Scientist: The target is a DUF968 domain-containing protein from Gammaproteobacteria.

Target sequence: MIPKSKAWRSERYLAWVRSLPCCMTGEEGCEAHHVIGLGWGLSGWGLKAPDSFVMPLTPWAHRMVHQRAEWQPWQVEWLQQTIRAGLTEFANDPDIREQLTHALAFIAAREGATA

Starting nanobody, numbered sequentially along the chain: QVQLQESGGGLVQAGGSLRLSCAASRSIPNIRPSNWYRQPPGMQRELVATINSSGGAAYADSVKGRFTISRDRARNTVYLQMNSLKPEDTGVYYCNAVQDLNGLMNFRRYWGQGTQVTVSS

The predicted pose of the binder on its target:
């Protein structure tokens, strides 16, 4: 399920994600990395995933995910962890909560199809 | 309380090899990565290698092709095989394990006390 309108963007959410520890190494100093390479139709061909589909990675870890395909499947678990933490952090922000809920349901549908 | 203990360091001539071990005193649940860092004399500690729960590994450019991180789950031990050692590999090597306490990015980090590696020219 890909949004038909302009992809959701929230600097408030991205700033919070950058404050989280790296999903790969546990280090501080993260970027908000948008999901790539999972065949979900959210990225590639000039398309960037909505801001609800980000995870915290240091620049070092971000480079590894882009360069090493074996790391890309780990993005699924990393997204789920990040979104669940975000639903707790932004429980009182209806816009962010709605988008994170949608993203988590989207991921669950994809993982259920591959289980 | 869980403790990590490094071993296998020592003095070696350039071109030589060492194998470092990092043993946990007991199994740590929900470890996401385990890491090796090193601290060269007078410099900041740097990430050398990381290994995830399925065995996927990544390395700093300075050691890629020479170092290999691995894990033995039965022994609660993570290894760093270091080949073709250079004097610039000299430093204190630390292992690190990162536990996700609640699945909400609440990480607990465990560190060893370090093991000295000295590579003479």
């Amino acid at each position: 399920m890909i949004p038909k309108s302009k992809a959701w963007r929230s600097e408030r959410y991205l700033a919070w994600v950058r404050s989280l520890p790296c999903c790969m190494t546990g280090e501080e100093g993260c970027e908000a990395h948008h999901v790539i390479g999972l065949g979900w139709g959210l990225s590639g061909w000039g398309l960037k995933a909505p801001d609800s589909f980000v995870m915290p990675l240091t620049p070092w870890a971000h480079r590894m995910v882009h360069q090493r395909a074996e790391w890309q499947p780990w993005q699924v678990e990393w997204l789920q962890q990040t979104i669940r933490a975000g639903l707790t952090e932004f429980a009182n922000d209806p816009d962010i909560r709605e988008q994170l809920t949608h993203a988590l349901a989207f991921i669950a549908a994809r993982e259920g199809a591959t289980a | 309380q869980v403790q990590l203990q490094e071993s296998g360091g020592g003095l070696v001539q350039a071109g030589g090899s060492l194998r470092l071990s990092c043993a946990a005193s007991r199994s740590i649940p929900n470890i996401r990565p385990s890491n090796w860092y090193r601290q060269p004399p007078g410099m900041q500690r740097e990430l050398v290698a990381t290994i995830n729960s399925s065995g996927g590994a990544a390395y700093a450019d300075s050691v890629k092709g020479r170092f290999t991180i691995s894990r033995d789950r039965a022994r609660n031990t993570v290894y760093l095989q270091m080949n073709s050692l250079k004097p610039e590999d000299t430093g204190v090597y630390y292992c690190n394990a990162v536990q996700d306490l609640n699945g909400l990015m609440n990480f607990r980090r465990y560190w060893g006390q370090g093991t000295q590696v000295t590579v003479s020219s």

Colleague: The structures and binding changes all come from computed predictions, not measurements.

Scientist: Does isoleucine in place of Phe107, in the binder's CDR3, favour binding or disfavour it?

Colleague: The prediction strongly disfavours it. Phe107 lies against the target's Pro21 and Gly26, whereas the mutant cannot be placed reliably on the target, so its contacts are unknown. A flat ring probably suits that proline and exposed backbone better than a branched side chain does.

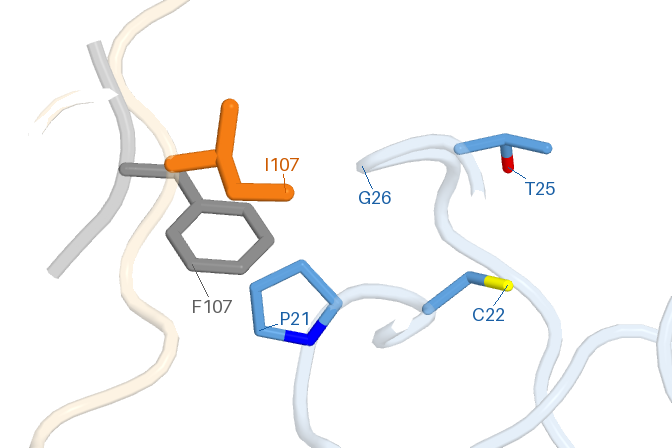
Isoleucine in place of Phe107, with the old side chain gray, the new one orange, and target residues Pro21, Cys22, Thr25 and Gly26 blue. Here and below, any dashes link polar atoms that lie close in one sampled model; the text counts only contacts that most of the models share.

Scientist: Is it true that glutamine in place of both Asp100 and Met105, in CDR3, gives poorer predicted binding than the baseline?

Colleague: Yes, much poorer. Either residue at 100 only grazes the target's Gln81. But Met105 nestles among the target's Pro21, Cys23, Pro56 and Gln81, while Gln105 merely brushes Trp16 and Glu89. I suspect a polar amide is ill suited to that largely nonpolar pocket, though this mutant cannot separate the two changes.

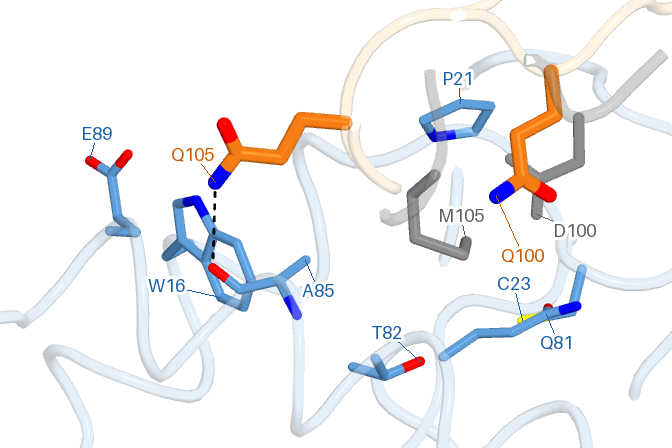
Glutamine in place of Asp100 and Met105, with target residues including Pro21, Cys23 and Gln81.

Scientist: Does alanine in place of Ser54, in CDR2, help or hurt?

Colleague: It is predicted to help, and this mutant becomes the baseline. Both side chains rest on the target's Trp74, and a methyl group plausibly suits that ring better than a hydroxyl does. The binder's Arg32 also gains a hydrogen bond to the target's Gln81.

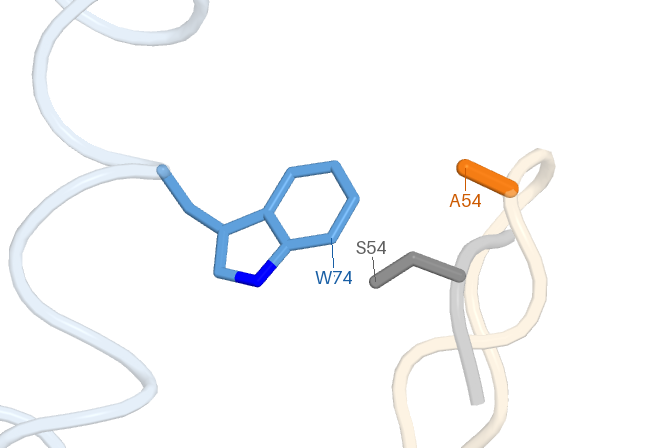
Alanine in place of Ser54, beside the target's Trp74.

Scientist: Does glycine in place of Met105 compromise binding relative to that baseline?

Colleague: Yes, severely, in the model. Here Met105 reaches the target's Leu20, Pro21, Pro56, Gln81 and Thr82; glycine leaves only a faint touch on Ala85. The binder's nearby Leu104 and Phe107 lose contacts too. With the methionine changed alone, the case is stronger that it anchors CDR3 by filling this pocket.

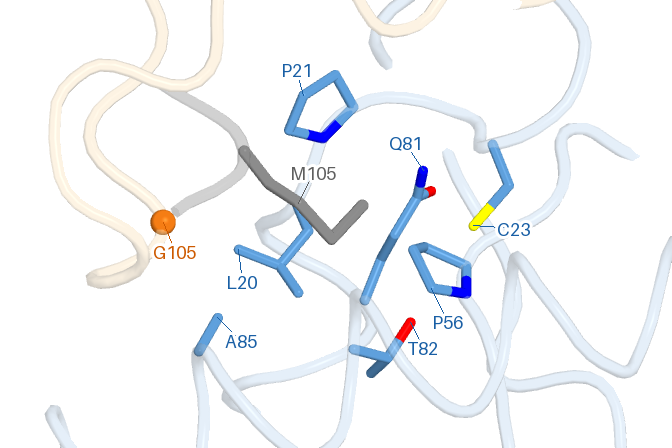
Glycine in place of Met105, with target residues including Leu20, Pro21, Pro56, Gln81 and Thr82.

Scientist: Take asparagine in place of Thr50, in CDR2, together with leucine in place of Phe107. Is binding favoured or disfavoured?

Colleague: Heavily disfavoured, by the prediction. Thr50 fits against the target's Met24, Thr25 and Trp60, and asparagine trades that fit for a hydrogen bond to the Met24 backbone. Leu107 keeps the target's Pro21 but loses Gly26. Either change could be responsible, and the new hydrogen bond does not appear to make up the loss.

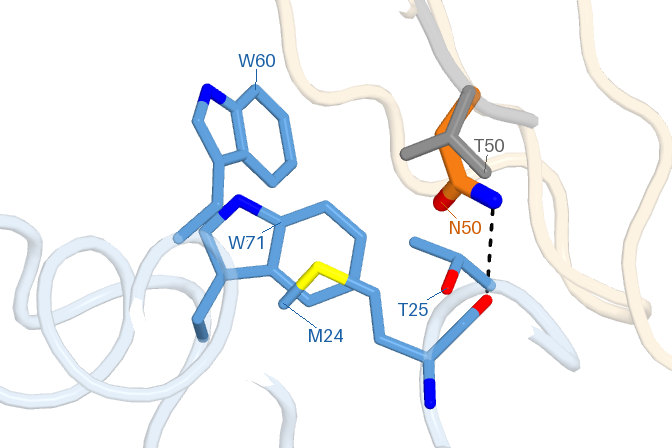
Asparagine in place of Thr50, with the target's Met24, Thr25, Trp60 and Trp71.

Scientist: Would you expect glycine in place of Thr50, on its own, to bind more poorly than the baseline?

Colleague: Yes, the computed binding is far weaker. Threonine's contacts with the target's Met24, Thr25 and Trp60 disappear. The binder's Pro33 and Asn35 also let go of Thr25, and its Arg32 loses the bond to the target's Gln81. Thr50 seems both to fill a space and to help seat CDR1.

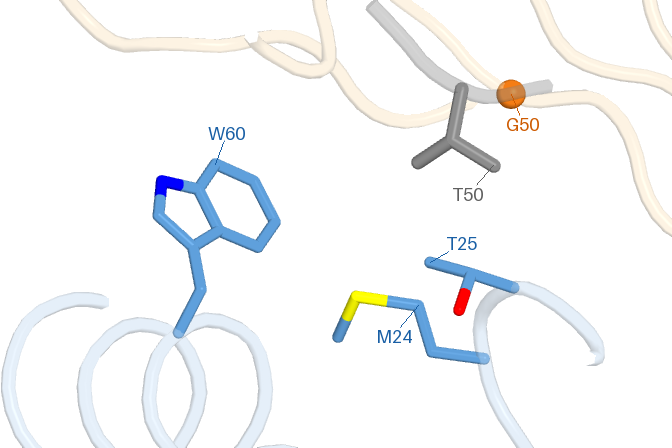
Glycine in place of Thr50, with the target's Met24, Thr25 and Trp60.

Scientist: What about serine in place of Asn35, in CDR1: help or hurt?

Colleague: It hurts predicted binding badly. Asn35 hydrogen-bonds to the backbone of the target's Thr25, while serine makes no lasting contact, and the binder's Leu47 and Thr50 lose touch with Thr25 as well. Serine is also polar, but is probably too short to reach.

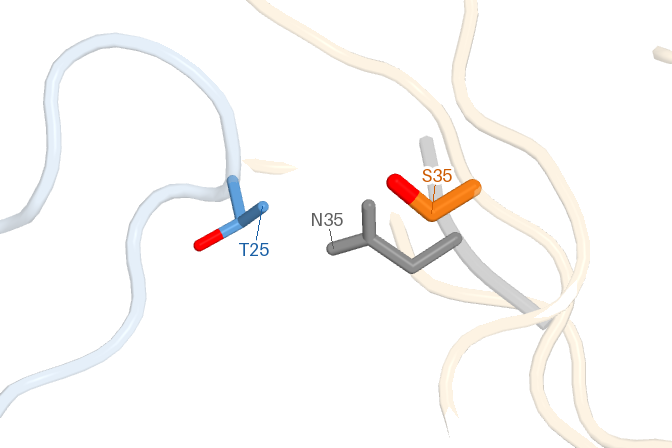
Serine in place of Asn35, near the target's Thr25.

Scientist: Does tyrosine in place of Phe107 compromise binding?

Colleague: No, it roughly matches the baseline in the prediction, so phenylalanine stays. Tyrosine covers the target's Pro21 and Gly26 just as phenylalanine does. Set beside the isoleucine result, that suggests the aromatic ring is what matters, with the hydroxyl tolerated.

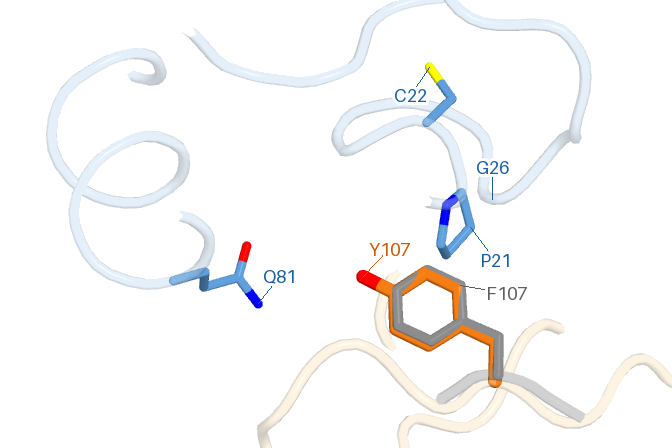
Tyrosine in place of Phe107, with the target's Pro21, Cys22, Gly26 and Gln81.

Scientist: Does alanine in place of Gly56, in CDR2, favour binding or disfavour it?

Colleague: The model favours it, and it joins Ala54 in the baseline. Glycine only skims the target's Trp71 and Trp74, whereas alanine sits against both. Elsewhere, the binder's Met105 picks up the target's Cys23, and its Leu47 slips off Thr25. The added methyl likely fills a small gap beside the rings.

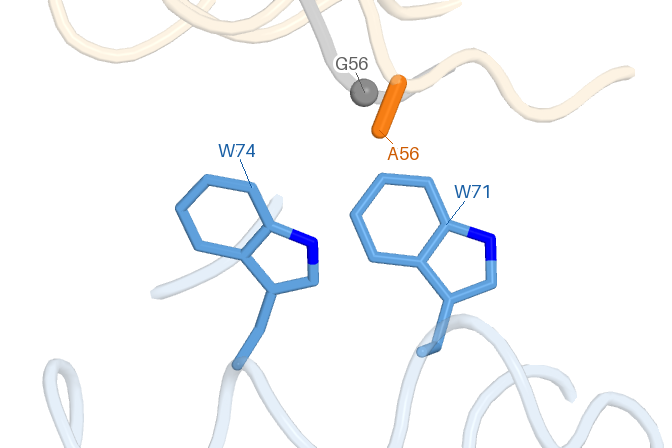
Alanine in place of Gly56, with the target's Trp71 and Trp74.

Scientist: Is it true that asparagine in place of Arg32, in CDR1, with leucine in place of Asn52, in CDR2, weakens binding?

Colleague: No, predicted binding is comparable, and neither change is kept. Arg32 hydrogen-bonds to the target's Gln81 and Cys23 backbone, while asparagine hardly reaches Glu77. Meanwhile, Leu52 extends that position's contact from the target's Trp74 to Met24 and Trp71. A nonpolar gain may offset a polar loss, but neither change is tested alone.

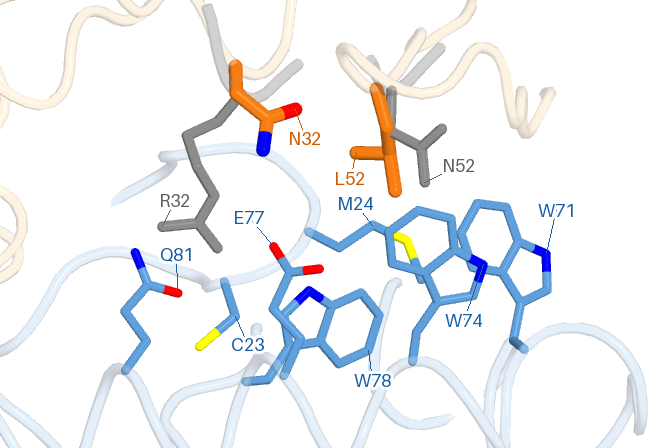
Asparagine in place of Arg32 and leucine in place of Asn52, with target residues including Cys23, Met24, Trp71, Trp74 and Gln81.

Scientist: Do aspartate in place of Asn35 and alanine in place of Leu104 help or hurt?

Colleague: Together they are predicted to hurt greatly, and no trustworthy bound arrangement emerges. In the baseline, Asn35 bonds to the target's Thr25 backbone and Leu104 leans on its Arg84 and Ala85. Aspartate brings a charge and lacks the amide's hydrogen-bond donor, while alanine offers less surface. Either could contribute.

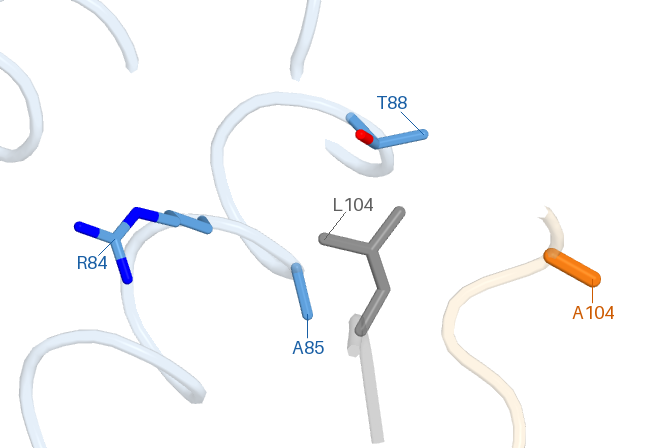
Alanine in place of Leu104, with the mutant laid onto the earlier design's pose beside the target's Arg84, Ala85 and Thr88.

Scientist: Is binding compromised by alanine in place of Pro33, in CDR1, plus glycine in place of Ser53, in CDR2?

Colleague: No, it is a predicted improvement, and both changes enter the baseline. Pro33 touches the target's Met24 and Thr25, alanine keeps only Thr25, and neither residue at 53 holds a contact. So the contacts don't explain the gain. The loops may settle more comfortably, but neither change can be credited separately.

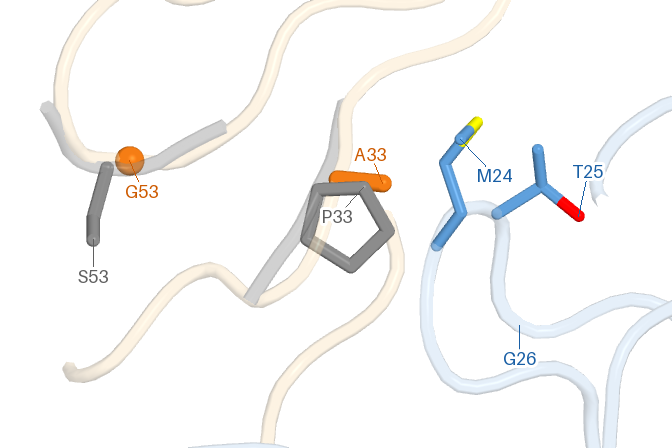
Alanine in place of Pro33 and glycine in place of Ser53, with the target's Met24, Thr25 and Gly26.

Scientist: Does phenylalanine in place of Arg109, in CDR3, favour binding or disfavour it?

Colleague: Neither, it seems from the prediction, so arginine stays. Arg109 makes a hydrogen bond to the target's Gly26 backbone and a salt bridge with Glu28. Phenylalanine gives up both and lies against Gly26 instead. Either the ring compensates, or those polar links contribute little.

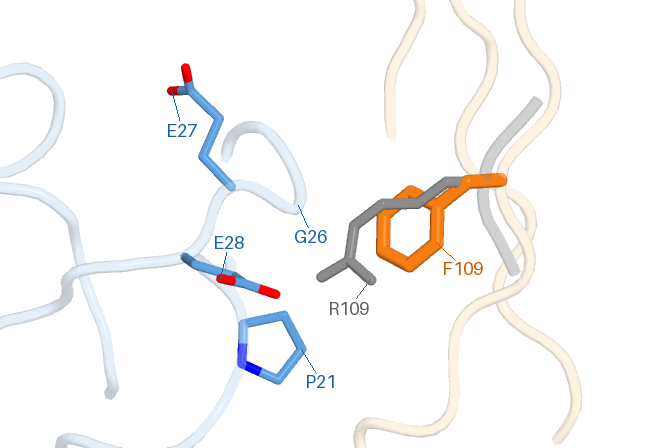
Phenylalanine in place of Arg109, with the target's Pro21, Gly26, Glu27 and Glu28.

Scientist: Should I expect arginine in place of Leu104 to bind more poorly than the baseline?

Colleague: No, the modelled binding is about equal, and leucine remains. Both residues lie along the target's Arg84 and Ala85. Arginine's hydrocarbon stem can probably stand in for leucine while its charged tip stays clear of the like charge on Arg84.

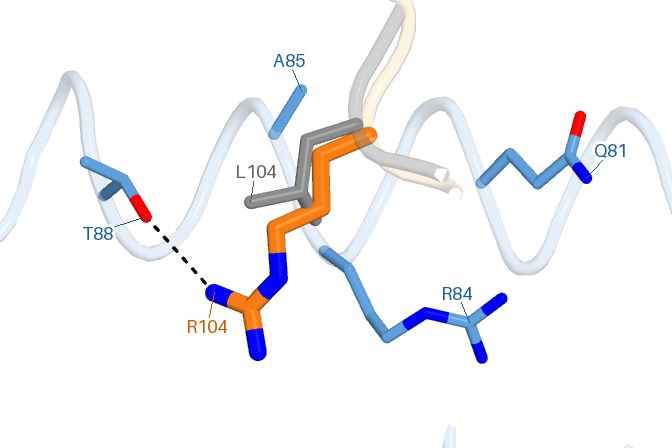
Arginine in place of Leu104, with the target's Gln81, Arg84, Ala85 and Thr88.

Scientist: Does lysine in place of Arg109 help or hurt?

Colleague: Neither, as predicted, and the baseline is unchanged. Lysine preserves both the hydrogen bond to the target's Gly26 backbone and the salt bridge with Glu28. Since phenylalanine does about as well, though, positive charge looks optional here.

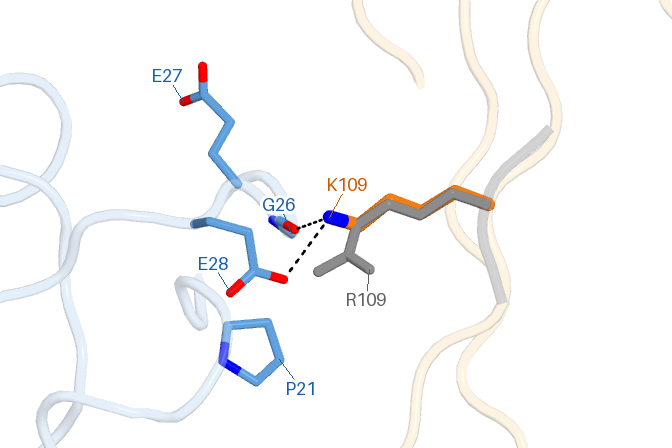
Lysine in place of Arg109, with the target's Pro21, Gly26, Glu27 and Glu28.

Scientist: Does aspartate in place of Asn52, combined with arginine in place of Phe107, compromise binding?

Colleague: Yes, the predicted loss is large. Asn52 rests on the target's Trp74, but aspartate only grazes it and Trp71. Arg107 keeps the target's Pro21 and loses Gly26. The binder's Arg32 also loses its salt bridge with the target's Glu77, and Met105 withdraws from Pro21 and Cys23. Both changes put charge against largely nonpolar surfaces, so either may be at fault.

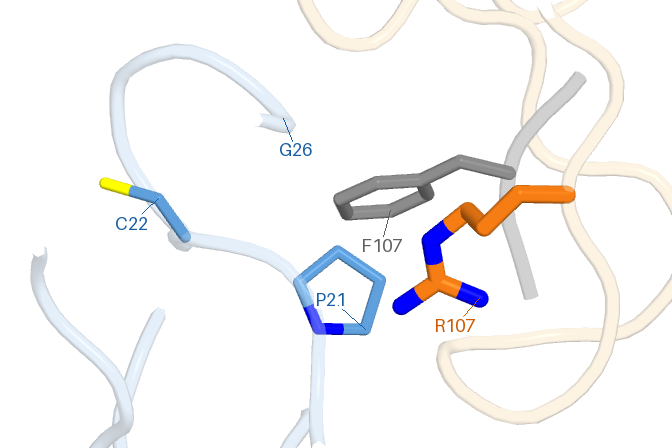
Arginine in place of Phe107, with the target's Pro21, Cys22 and Gly26.

Scientist: Which design comes out best overall?

Colleague: The one carrying Ala33, Gly53, Ala54 and Ala56. It has a confidently modelled interface and is predicted to bind far better than the starting nanobody.

Its sequence: QVQLQESGGGLVQAGGSLRLSCAASRSIPNIRASNWYRQPPGMQRELVATINGAGAAAYADSVKGRFTISRDRARNTVYLQMNSLKPEDTGVYYCNAVQDLNGLMNFRRYWGQGTQVTVSS

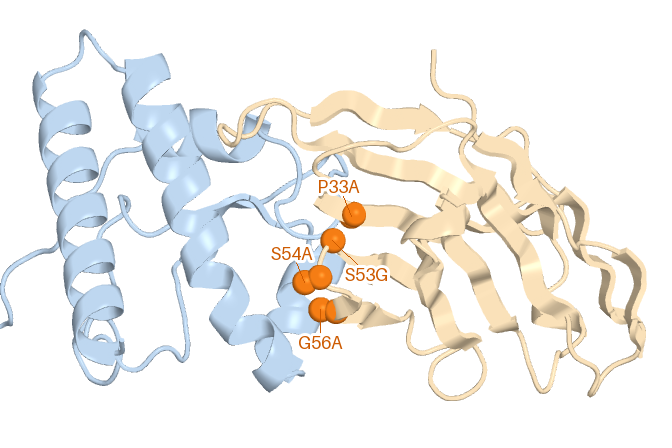
The final complex, with the target pale blue, the binder pale orange, and side chains that differ from the start as orange spheres.

Scientist: So what does this target want from a binder?

Colleague: The predictions favour a close fit around the target's loop from Leu20 to Glu28. On the binder, that means a long nonpolar Met105 in the pocket by the target's Pro21 and Pro56, an aromatic ring at 107 over Pro21 and Gly26, Asn35 reaching the Thr25 backbone, and Thr50 against Thr25 and Trp60. They also favour alanines at binder positions 54 and 56, beside the target's Trp74 and Trp71, and Ala33 with Gly53 as a pair.

Binder positions 104 and 109 look more forgiving, accepting the bulky charged and nonpolar residues tried. The predictions argue against shrinking the side chains at 35, 50 or 105, or giving up the ring at 107. Less certainly, since the evidence comes from paired changes, they warn against aspartate at 35 or 52 and a polar residue at 105.